# Mutating a nanobody against a Gillisia HPt domain-containing protein

The target is an HPt domain-containing protein from Gillisia.

Target sequence: MPELPTLDTIKEISSGDKKFEKRLVSIIKRELPLEIEQYNKDFEADSLKKVADIVHKLNHKINIFGLGEGSRKAVDFENELRSGSSEMKNEFDAILETMSRFLNTL

Starting nanobody, numbered sequentially along the chain: QVQLVESGGGLVQAGGSLRLSCAASGSGSTMLKKGWYRQAPGKERELVAAIIAWTRMLYYADSVKGRFTISRDNAKNTVYLQMNSLKPEDTAVYYCAALLKPKRQDYWGQGTQVTVSS

Computed backbone of the complex, before any changes:
């Protein structure tokens, strides 16, 4: 079964406080598009070290959405980028799209 | 494999201050949340303050806003709770806790007693 993003981790972090939960979601709604934009800019500039740094930041959100397999792939992609290669880009982009689509339903 | 050790509790008069420390050690990696909980006798444990690791957001319960400040020293892997203007209703066992991964049990310290006398 393909893994699906959820709010379970956000609800766990917020400990039942709905205002806190909404603040966390609001932060993600603001940050994720900006991080994806930066990711695309750094990749277009062929700055693979900078891409690896932003992939590391994006992986926080991958984990927050409960995408465990996606997070393992993000770690592998980050390591690949720091070694000067980017063969996992299409796989990583699919994870970003999954998160963006989920975020739009919130 | 994360160990959390609290210190800094004690007896203090109302209006006084205490600073709690929580040192983390072990092979823990990424934490999602670090925070302080408290439990008074006969009451449920409640979240007092927290640092959300993947953002700069801090959380405070309404009952402690303006009086308590949570902070961290990443070099020492330590989280602090500065408690000012203490009230008798702040009397509780204070626990440091860390959430490492979703749906895993939080790691907890043994607790430190804070007693605020009138």
């Amino acid at each position: 079964m393909p893994e699906l993003p959820t709010l379970d981790t956000i609800k766990e972090i917020s400990s039942g406080d709905k205002k806190f939960e909404k603040r966390l979601v609001s932060i993600i709604k603001r940050e994720l598009p900006l991080e994806i934009e930066q990711y695309n800019k750094d990749f277009e500039a062929d700055s693979l070290k900078k891409v690896a740094d932003i992939v590391h930041k994006l992986n926080h959100k991958i984990n927050i959405f409960g995408l465990g397999e996606g997070s393992r792939k993000a770690v592998d992609f980050e390591n690949e980028l720091r070694s000067g290669s980017s063969e996992m880009k299409n796989e990583f982009d699919a994870i970003l799209e999954t998160m963006s689509r989920f975020l739009n339903t919130l | 494999q994360v160990q959390l050790v609290e210190s800094g509790g004690g007896l203090v008069q109302a209006g006084g201050s205490l600073r709690l420390s929580c040192a983390a050690s072990g092979s823990g990696s990424t934490m999602l949340k670090k925070g302080w909980y408290r439990q008074a006798p006969g009451k449920e444990r409640e979240l007092v303050a927290a640092i959300i690791a993947w953002t700069r957001m801090l959380y405070y319960a309404d009952s402690v806003k303006g009086r308590f400040t949570i902070s961290r020293d990443n070099a020492k892997n330590t989280v602090y709770l500065q408690m000012n203007s203490l009230k008798p209703e702040d009397t509780a066992v204070y626990y440091c806790a860390a959430l490492l991964k979703p749906k895993r049990q939080d790691y907890w310290g043994q607790g430190t007693q804070v007693t605020v006398s009138s």

All structures and binding outcomes here are computed predictions, not measurements.

## L32E/L99R

Q: What happens when two binder leucines take on charges in L32E/L99R?

A: The modelled interaction gets weaker. L32 in CDR1 grazes target T9, I13 and I64, while L99 in CDR3 rests against target E12. The mutant cannot be placed reliably. Arginine could in principle pair with E12, but glutamate may be unwelcome beside the isoleucines.

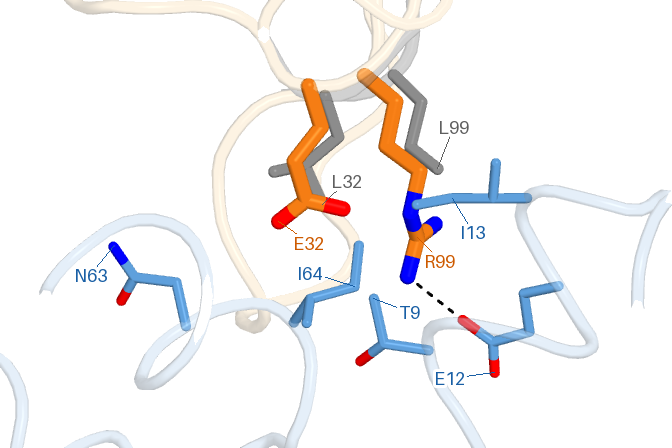
L32E/L99R near target T9, E12, I13 and I64, with old side chains gray, new ones orange and target residues blue. In every panel, a dashed line is a polar contact in that particular model; the text counts only contacts that most of the models share.

## K33R/K34M/W54G

Q: How does K33R/K34M/W54G fare?

A: It is a poorer predicted binder, with no dependable pose. Binder K33 normally hydrogen-bonds to target S15 and the I13 backbone, K34 has no lasting contact, and W54 in CDR2 lies against target L24, I28, H60 and I64. The loss cannot be pinned on one mutation.

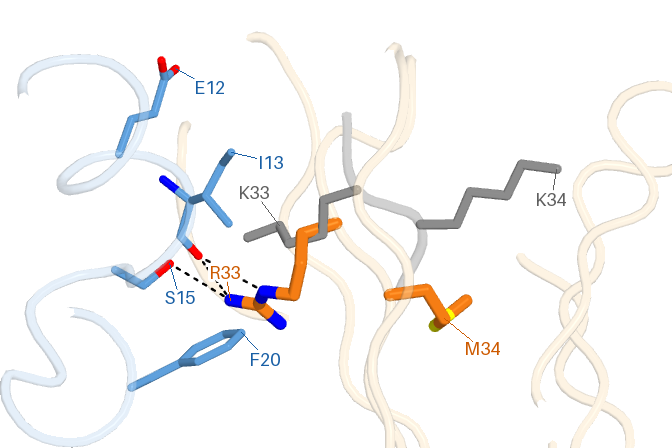
K33R/K34M with target E12, I13, S15 and F20.

## I52K/Y59I

Q: What does I52K/Y59I do in CDR2?

A: The predicted effect is strongly negative, and the pose becomes uncertain. Binder I52 sits against target F20 and L24, while Y59 touches F20 and hydrogen-bonds to target D17. Burying a lysine charge against that hydrophobic patch is probably costly, and isoleucine lacks tyrosine's hydroxyl.

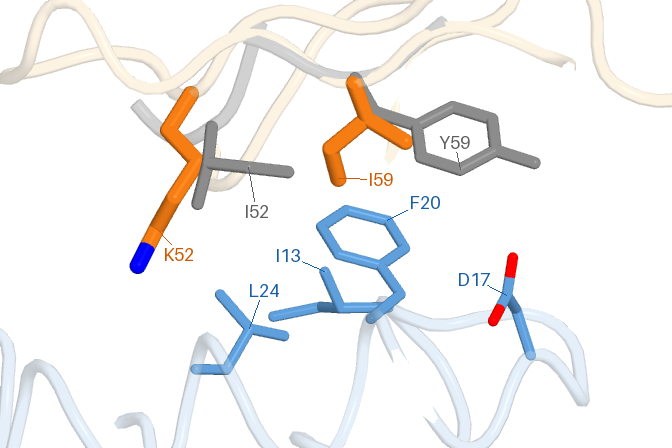
I52K/Y59I laid onto the earlier pose, beside target D17, F20 and L24.

## L58I/L99W/R104K

Q: How does L58I/L99W/R104K compare with the working design?

A: It is inferior by the score. Binder L58 only brushes target R23, and R104 brushes target E12. Tryptophan may be too bulky where L99 meets E12, but without a reliable pose this is a guess.

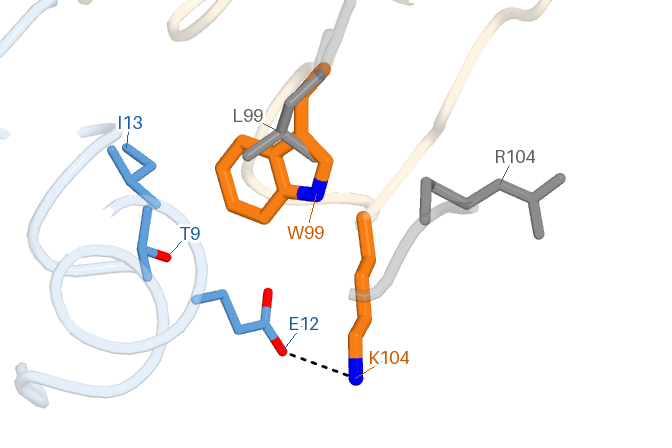
L99W/R104K with target T9, E12 and I13.

## K33W/W54F

Q: What follows from the aromatic substitutions K33W/W54F?

A: The modelled interaction weakens, and no convincing pose emerges. Tryptophan probably cannot reproduce the hydrogen bonds from binder K33 to target I13 and S15. Phenylalanine also changes the ring facing target L24, I28, H60 and I64, so either mutation could be responsible.

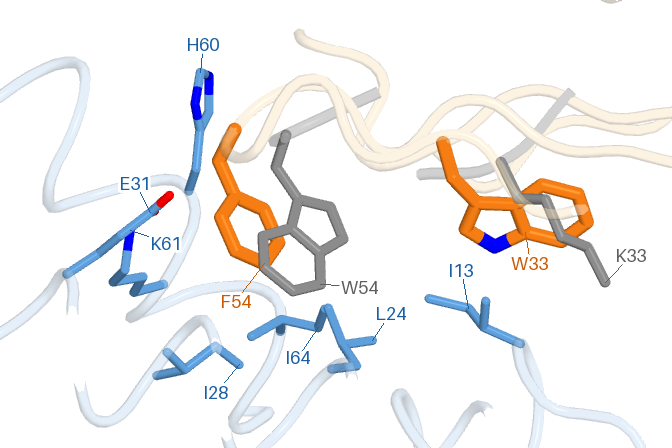
K33W/W54F with target I13, L24, I28, H60 and I64.

## I52W/Y59S/L99F

Q: What is the effect of redistributing bulk with I52W/Y59S/L99F?

A: The predicted effect is negative. The mutant's placement is unclear, but tryptophan may crowd target F20 and L24, while serine removes the ring that lies on F20. The contribution of phenylalanine near target E12 cannot be separated out.

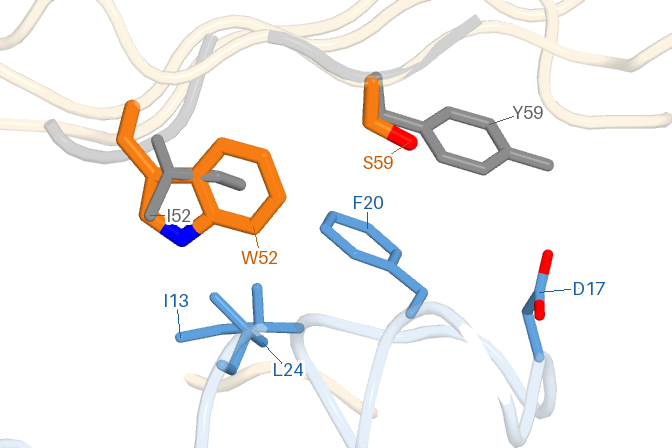
I52W/Y59S laid onto the earlier pose, beside target I13, D17, F20 and L24.

## L99F/K101R/R104S

Q: What comes of reworking CDR3 with L99F/K101R/R104S?

A: It is about level by the score and is not kept. F99 adds contact with target I13, R101 hydrogen-bonds to target T9 and touches N63, and S104 hydrogen-bonds to target E12. Losses may offset these gains: binder K103 gives up its salt bridge to target D8, and binder I52 and P102 leave target L24 and T9, respectively.

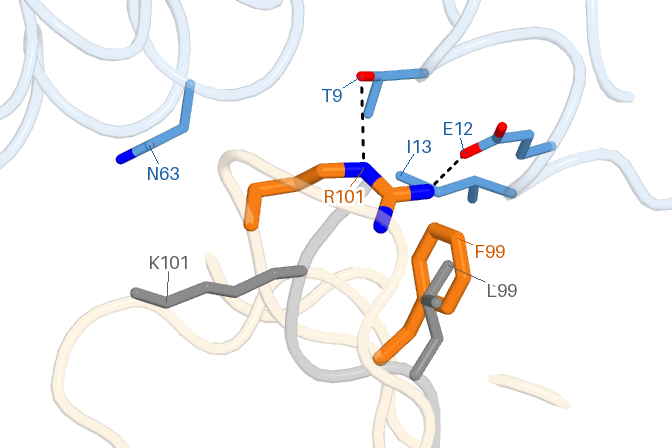
L99F/K101R with target T9, E12, I13 and N63.

## P102R/R104L

Q: Does P102R/R104L make a difference?

A: The predicted effect is neutral, so the working design stays. R102 loses proline's contact with target T9, while L104 settles against T9 and E12. Binder Y37 gains a hydrogen bond to target S15, but K103 loses its bonds to target D8 and E12, in what looks like an even trade.

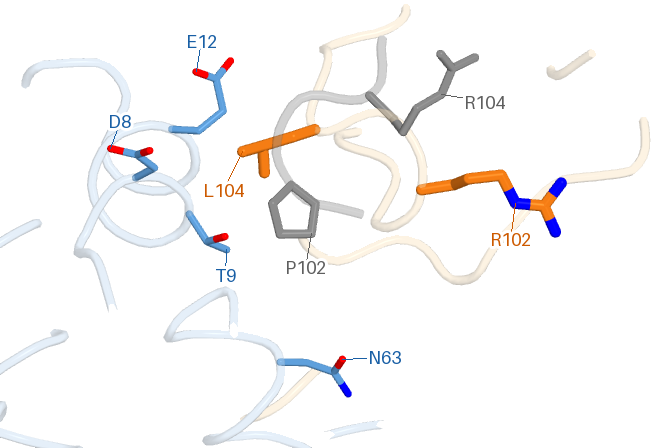
P102R/R104L with target D8, T9, E12 and N63.

## L58E/Y59E/L99K

Q: How do the added charges of L58E/Y59E/L99K play out?

A: The modelled interaction is about as strong as before, and the mutant is set aside. K99 forms a salt bridge with target E12, and binder D106 no longer sits near that like charge. This may compensate for E59, which loses the hydrogen bond to target D17 and only skims F20. E58 makes no consistent contact.

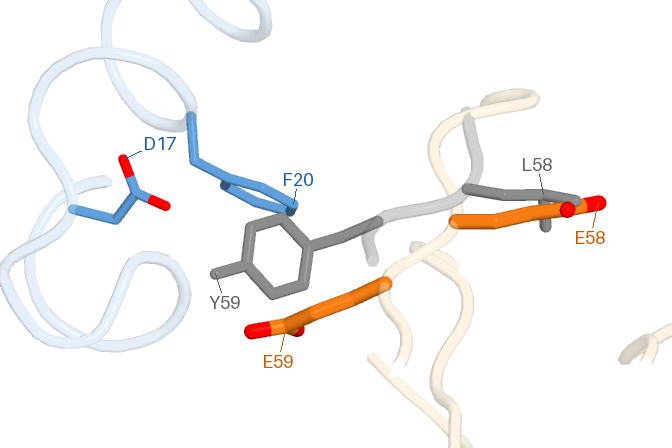
L58E/Y59E with target D17 and F20.

## I52K/Y59Q

Q: What if lysine 52 is paired with glutamine, in I52K/Y59Q?

A: This is a far poorer predicted binder, without a trustworthy pose. The repeated result suggests that target F20 and L24 need a nonpolar partner, although both I52K mutants also sacrifice binder Y59.

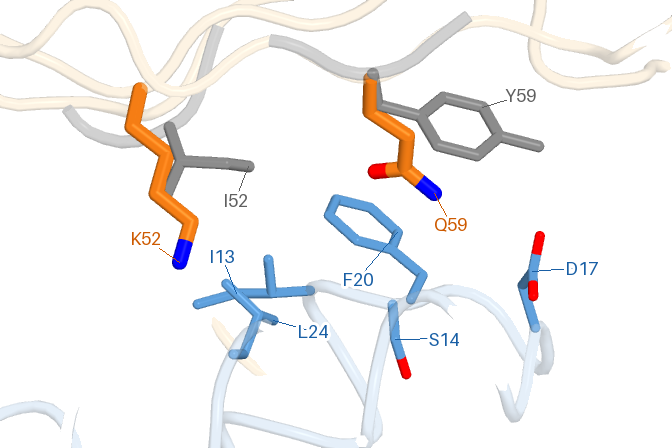
I52K/Y59Q laid onto the earlier pose, beside target D17, F20 and L24.

## L32V

Q: What does L32V do alone?

A: The modelled interaction gets weaker, leaving the starting nanobody as the working design. Binder L32 only just reaches target T9, I13 and I64, so valine may fall short in this setting. The mutant has no reliable pose to confirm that.

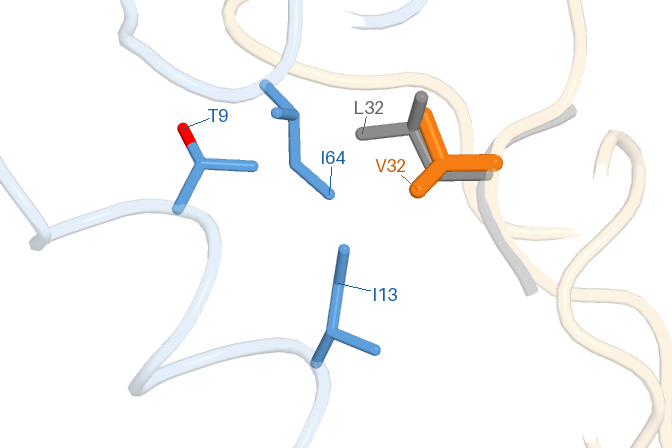
L32V with target T9, I13 and I64.

## W54G/K101G/R104N

Q: What happens when side chains shrink in W54G/K101G/R104N?

A: The modelled interaction gets much stronger, and this becomes the working design. G54 trades tryptophan's packing for a backbone hydrogen bond to target K61. N104 hydrogen-bonds to target T9 and E12, and G101 grazes N63. Binder T30 and L32 now meet target N63, and I52 reaches target I13, although K103 loses its bonds to target D8 and E12. Removing bulk may let the loops settle differently, but no single mutation can take the credit.

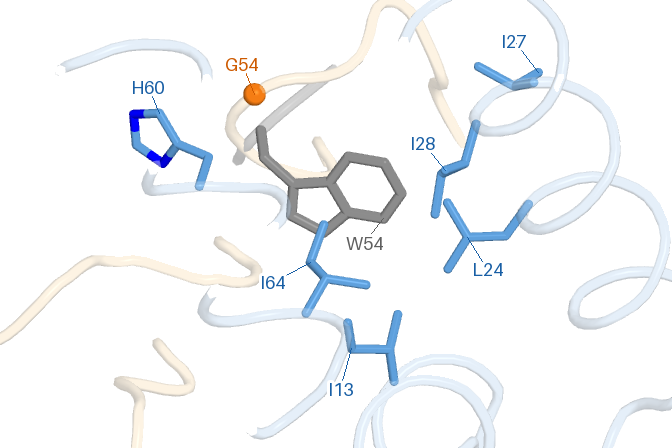
W54G with target L24, I27, I28, H60 and I64.

## I52D/G54L/G101L

Q: How does the new working design respond to I52D/G54L/G101L?

A: The predicted effect is negative, and the pose changes. D52 abandons target I13, F20 and L24, consistent with a charge avoiding a hydrophobic surface. L54 finds target H60, N63 and I64, and L101 finds target I27, apparently without making up the loss.

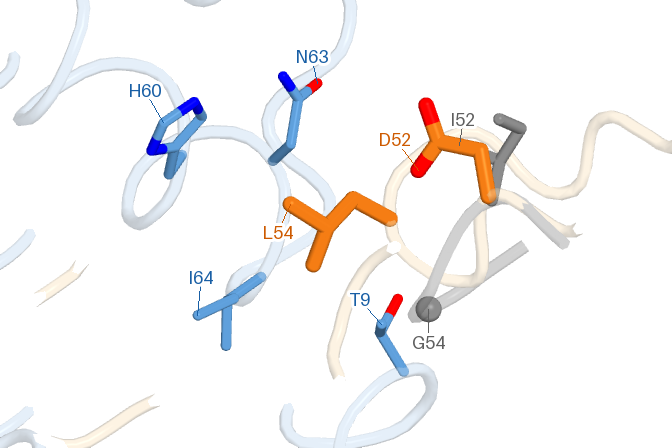
I52D/G54L with the old binder laid onto the new pose, near target H60, N63 and I64.

## T30P/L58I/Y59G

Q: Where does T30P/L58I/Y59G stand?

A: By the score, it is inferior. Proline loses threonine's hydrogen bond to target N63 and its contact with H60, while glycine gives up most of the contact with target F20. Either loss could matter. I58 keeps a backbone hydrogen bond to target R23.

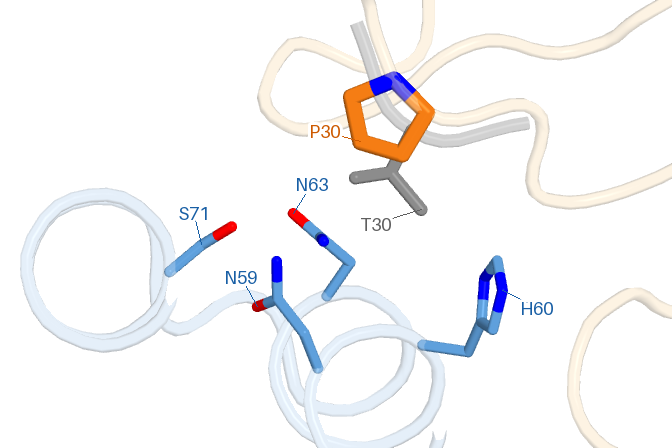
T30P with target N59, H60, N63 and S71.

## T30H/L99V

Q: What about T30H/L99V?

A: The modelled interaction becomes much weaker. Histidine merely brushes target N59 and N63, where threonine fits against H60 and hydrogen-bonds to N63. Valine seems too short to reach target E12, so CDR1 and CDR3 lose contact together.

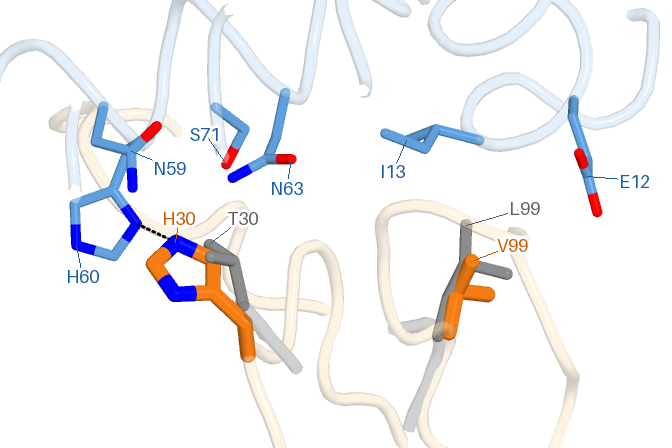
T30H/L99V with target E12, N59, H60 and N63.

## N104L

Q: What results from the polar-to-nonpolar swap N104L?

A: Predicted binding is essentially unchanged, and N104 stays. Leucine lies against target T9 and E12 without asparagine's hydrogen bonds, and binder L32 gains contact with target I13. Covering this spot may matter more than hydrogen bonding to it.

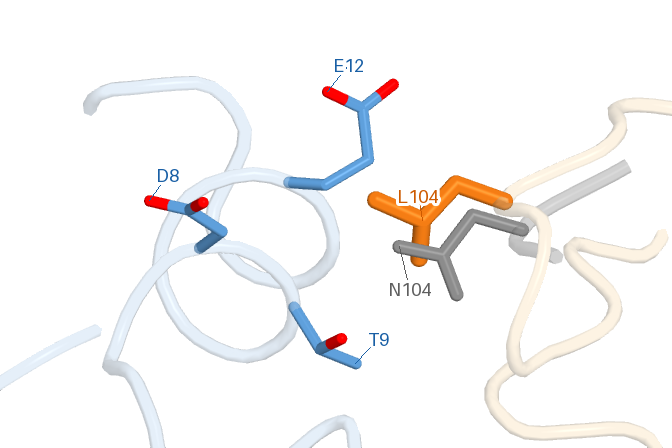
N104L with target D8, T9 and E12.

## A53I

Q: What does a larger side chain do in A53I?

A: It gives a better predicted binder and is carried forward. Alanine scarcely reaches target H60 and I64, whereas isoleucine rests against H60. As the only mutation, it earns the credit, probably by filling space beside the histidine ring.

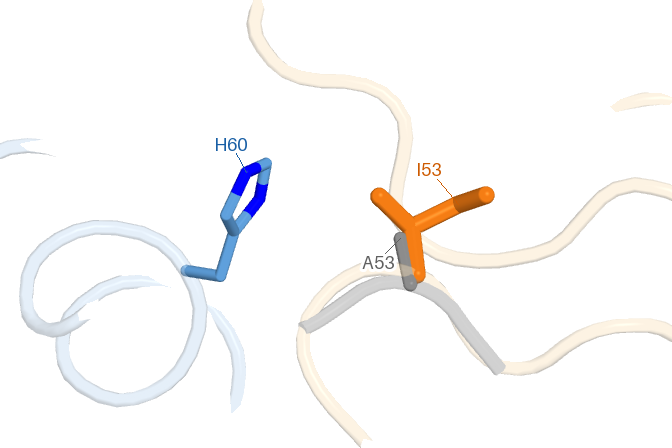
A53I with target H60.

## L32V/I52V

Q: How does the paired trimming L32V/I52V turn out?

A: It is superior by the score, and both valines join the working design. V32 keeps target N63 and I64 and adds T9 and I13, while V52 retains target I13, F20 and L24. Binder P102 gains target G66, though R56 loses a salt bridge to target E31 and N104 a hydrogen bond to target E12. Since L32V alone is unfavorable in the starting nanobody, its value seems to depend on the intervening mutations or on I52V.

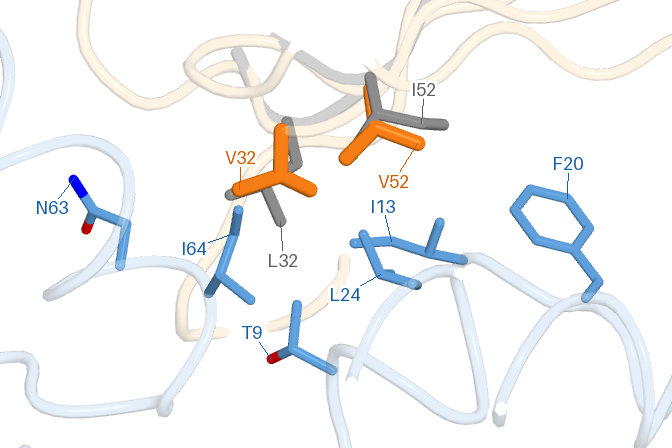
L32V/I52V with target T9, I13, F20, L24, N63 and I64.

## S29Y/M57A

Q: What is the result of growing one side chain and shortening another in S29Y/M57A?

A: The predicted effect is positive, and both are kept. Where serine has no stable contact, Y29 lies against target V75 and makes a backbone hydrogen bond to N63. A57 surrenders most of methionine's contact with target F20, R23, L24 and I27, but binder R56 regains its salt bridge to target E31 and Y59 meets target D17. The gains apparently outweigh the loss, though neither mutation is tested alone.

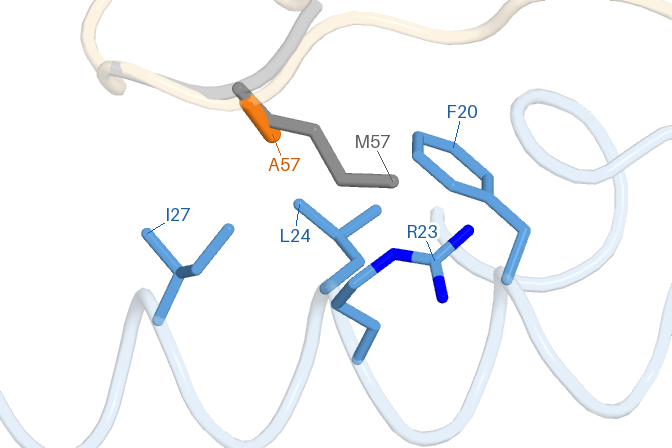
M57A with target F20, R23, L24 and I27.

## S29Y/L32V/I52V/A53I/W54G/M57A/K101G/R104N

These mutations make up the best design overall, a far better predicted binder than the start, with a confidently modelled interface.

Final sequence: QVQLVESGGGLVQAGGSLRLSCAASGSGYTMVKKGWYRQAPGKERELVAAIVIGTRALYYADSVKGRFTISRDNAKNTVYLQMNSLKPEDTAVYYCAALLGPKNQDYWGQGTQVTVSS

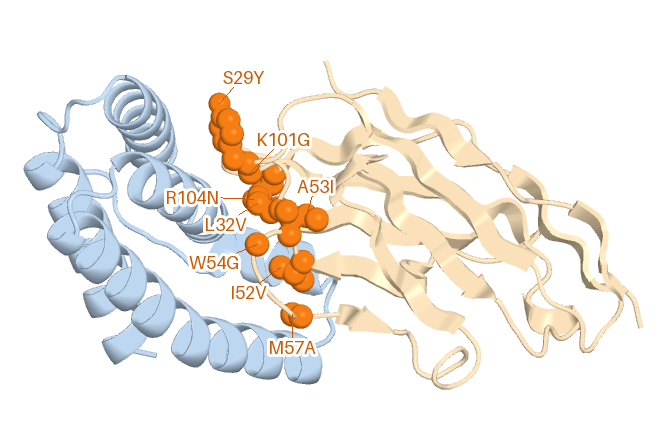
The final complex, with the target pale blue, the binder pale orange and side chains that differ from the start as orange spheres.

Q: What does this target want from a binder?

A: The predictions favor compact nonpolar side chains at the center: binder V52 against target I13, F20 and L24, V32 against target T9, I13, N63 and I64, and I53 against target H60. Beside them, G54 offers a backbone hydrogen bond to target K61, though it proves favorable only in company with G101 and N104.

Around this center, the favored design keeps binder K33 hydrogen-bonded to target I13 and S15, places tyrosines 29 and 59 on target V75 and F20, respectively, and pairs R56 with target E31. In CDR3, position 99 appears to need enough length to reach target E12, as leucine has, while either asparagine or leucine at 104 can cover target T9 and E12.

The predictions disfavor mutants with a charge or tryptophan at binder position 52, glutamate at 32, or replacements for T30 or K33, although all of this evidence comes from combined mutations. Added hydrogen bonds and salt bridges do not guarantee stronger predicted binding, and a mutation rejected in one background can be worth retesting once its neighbors change.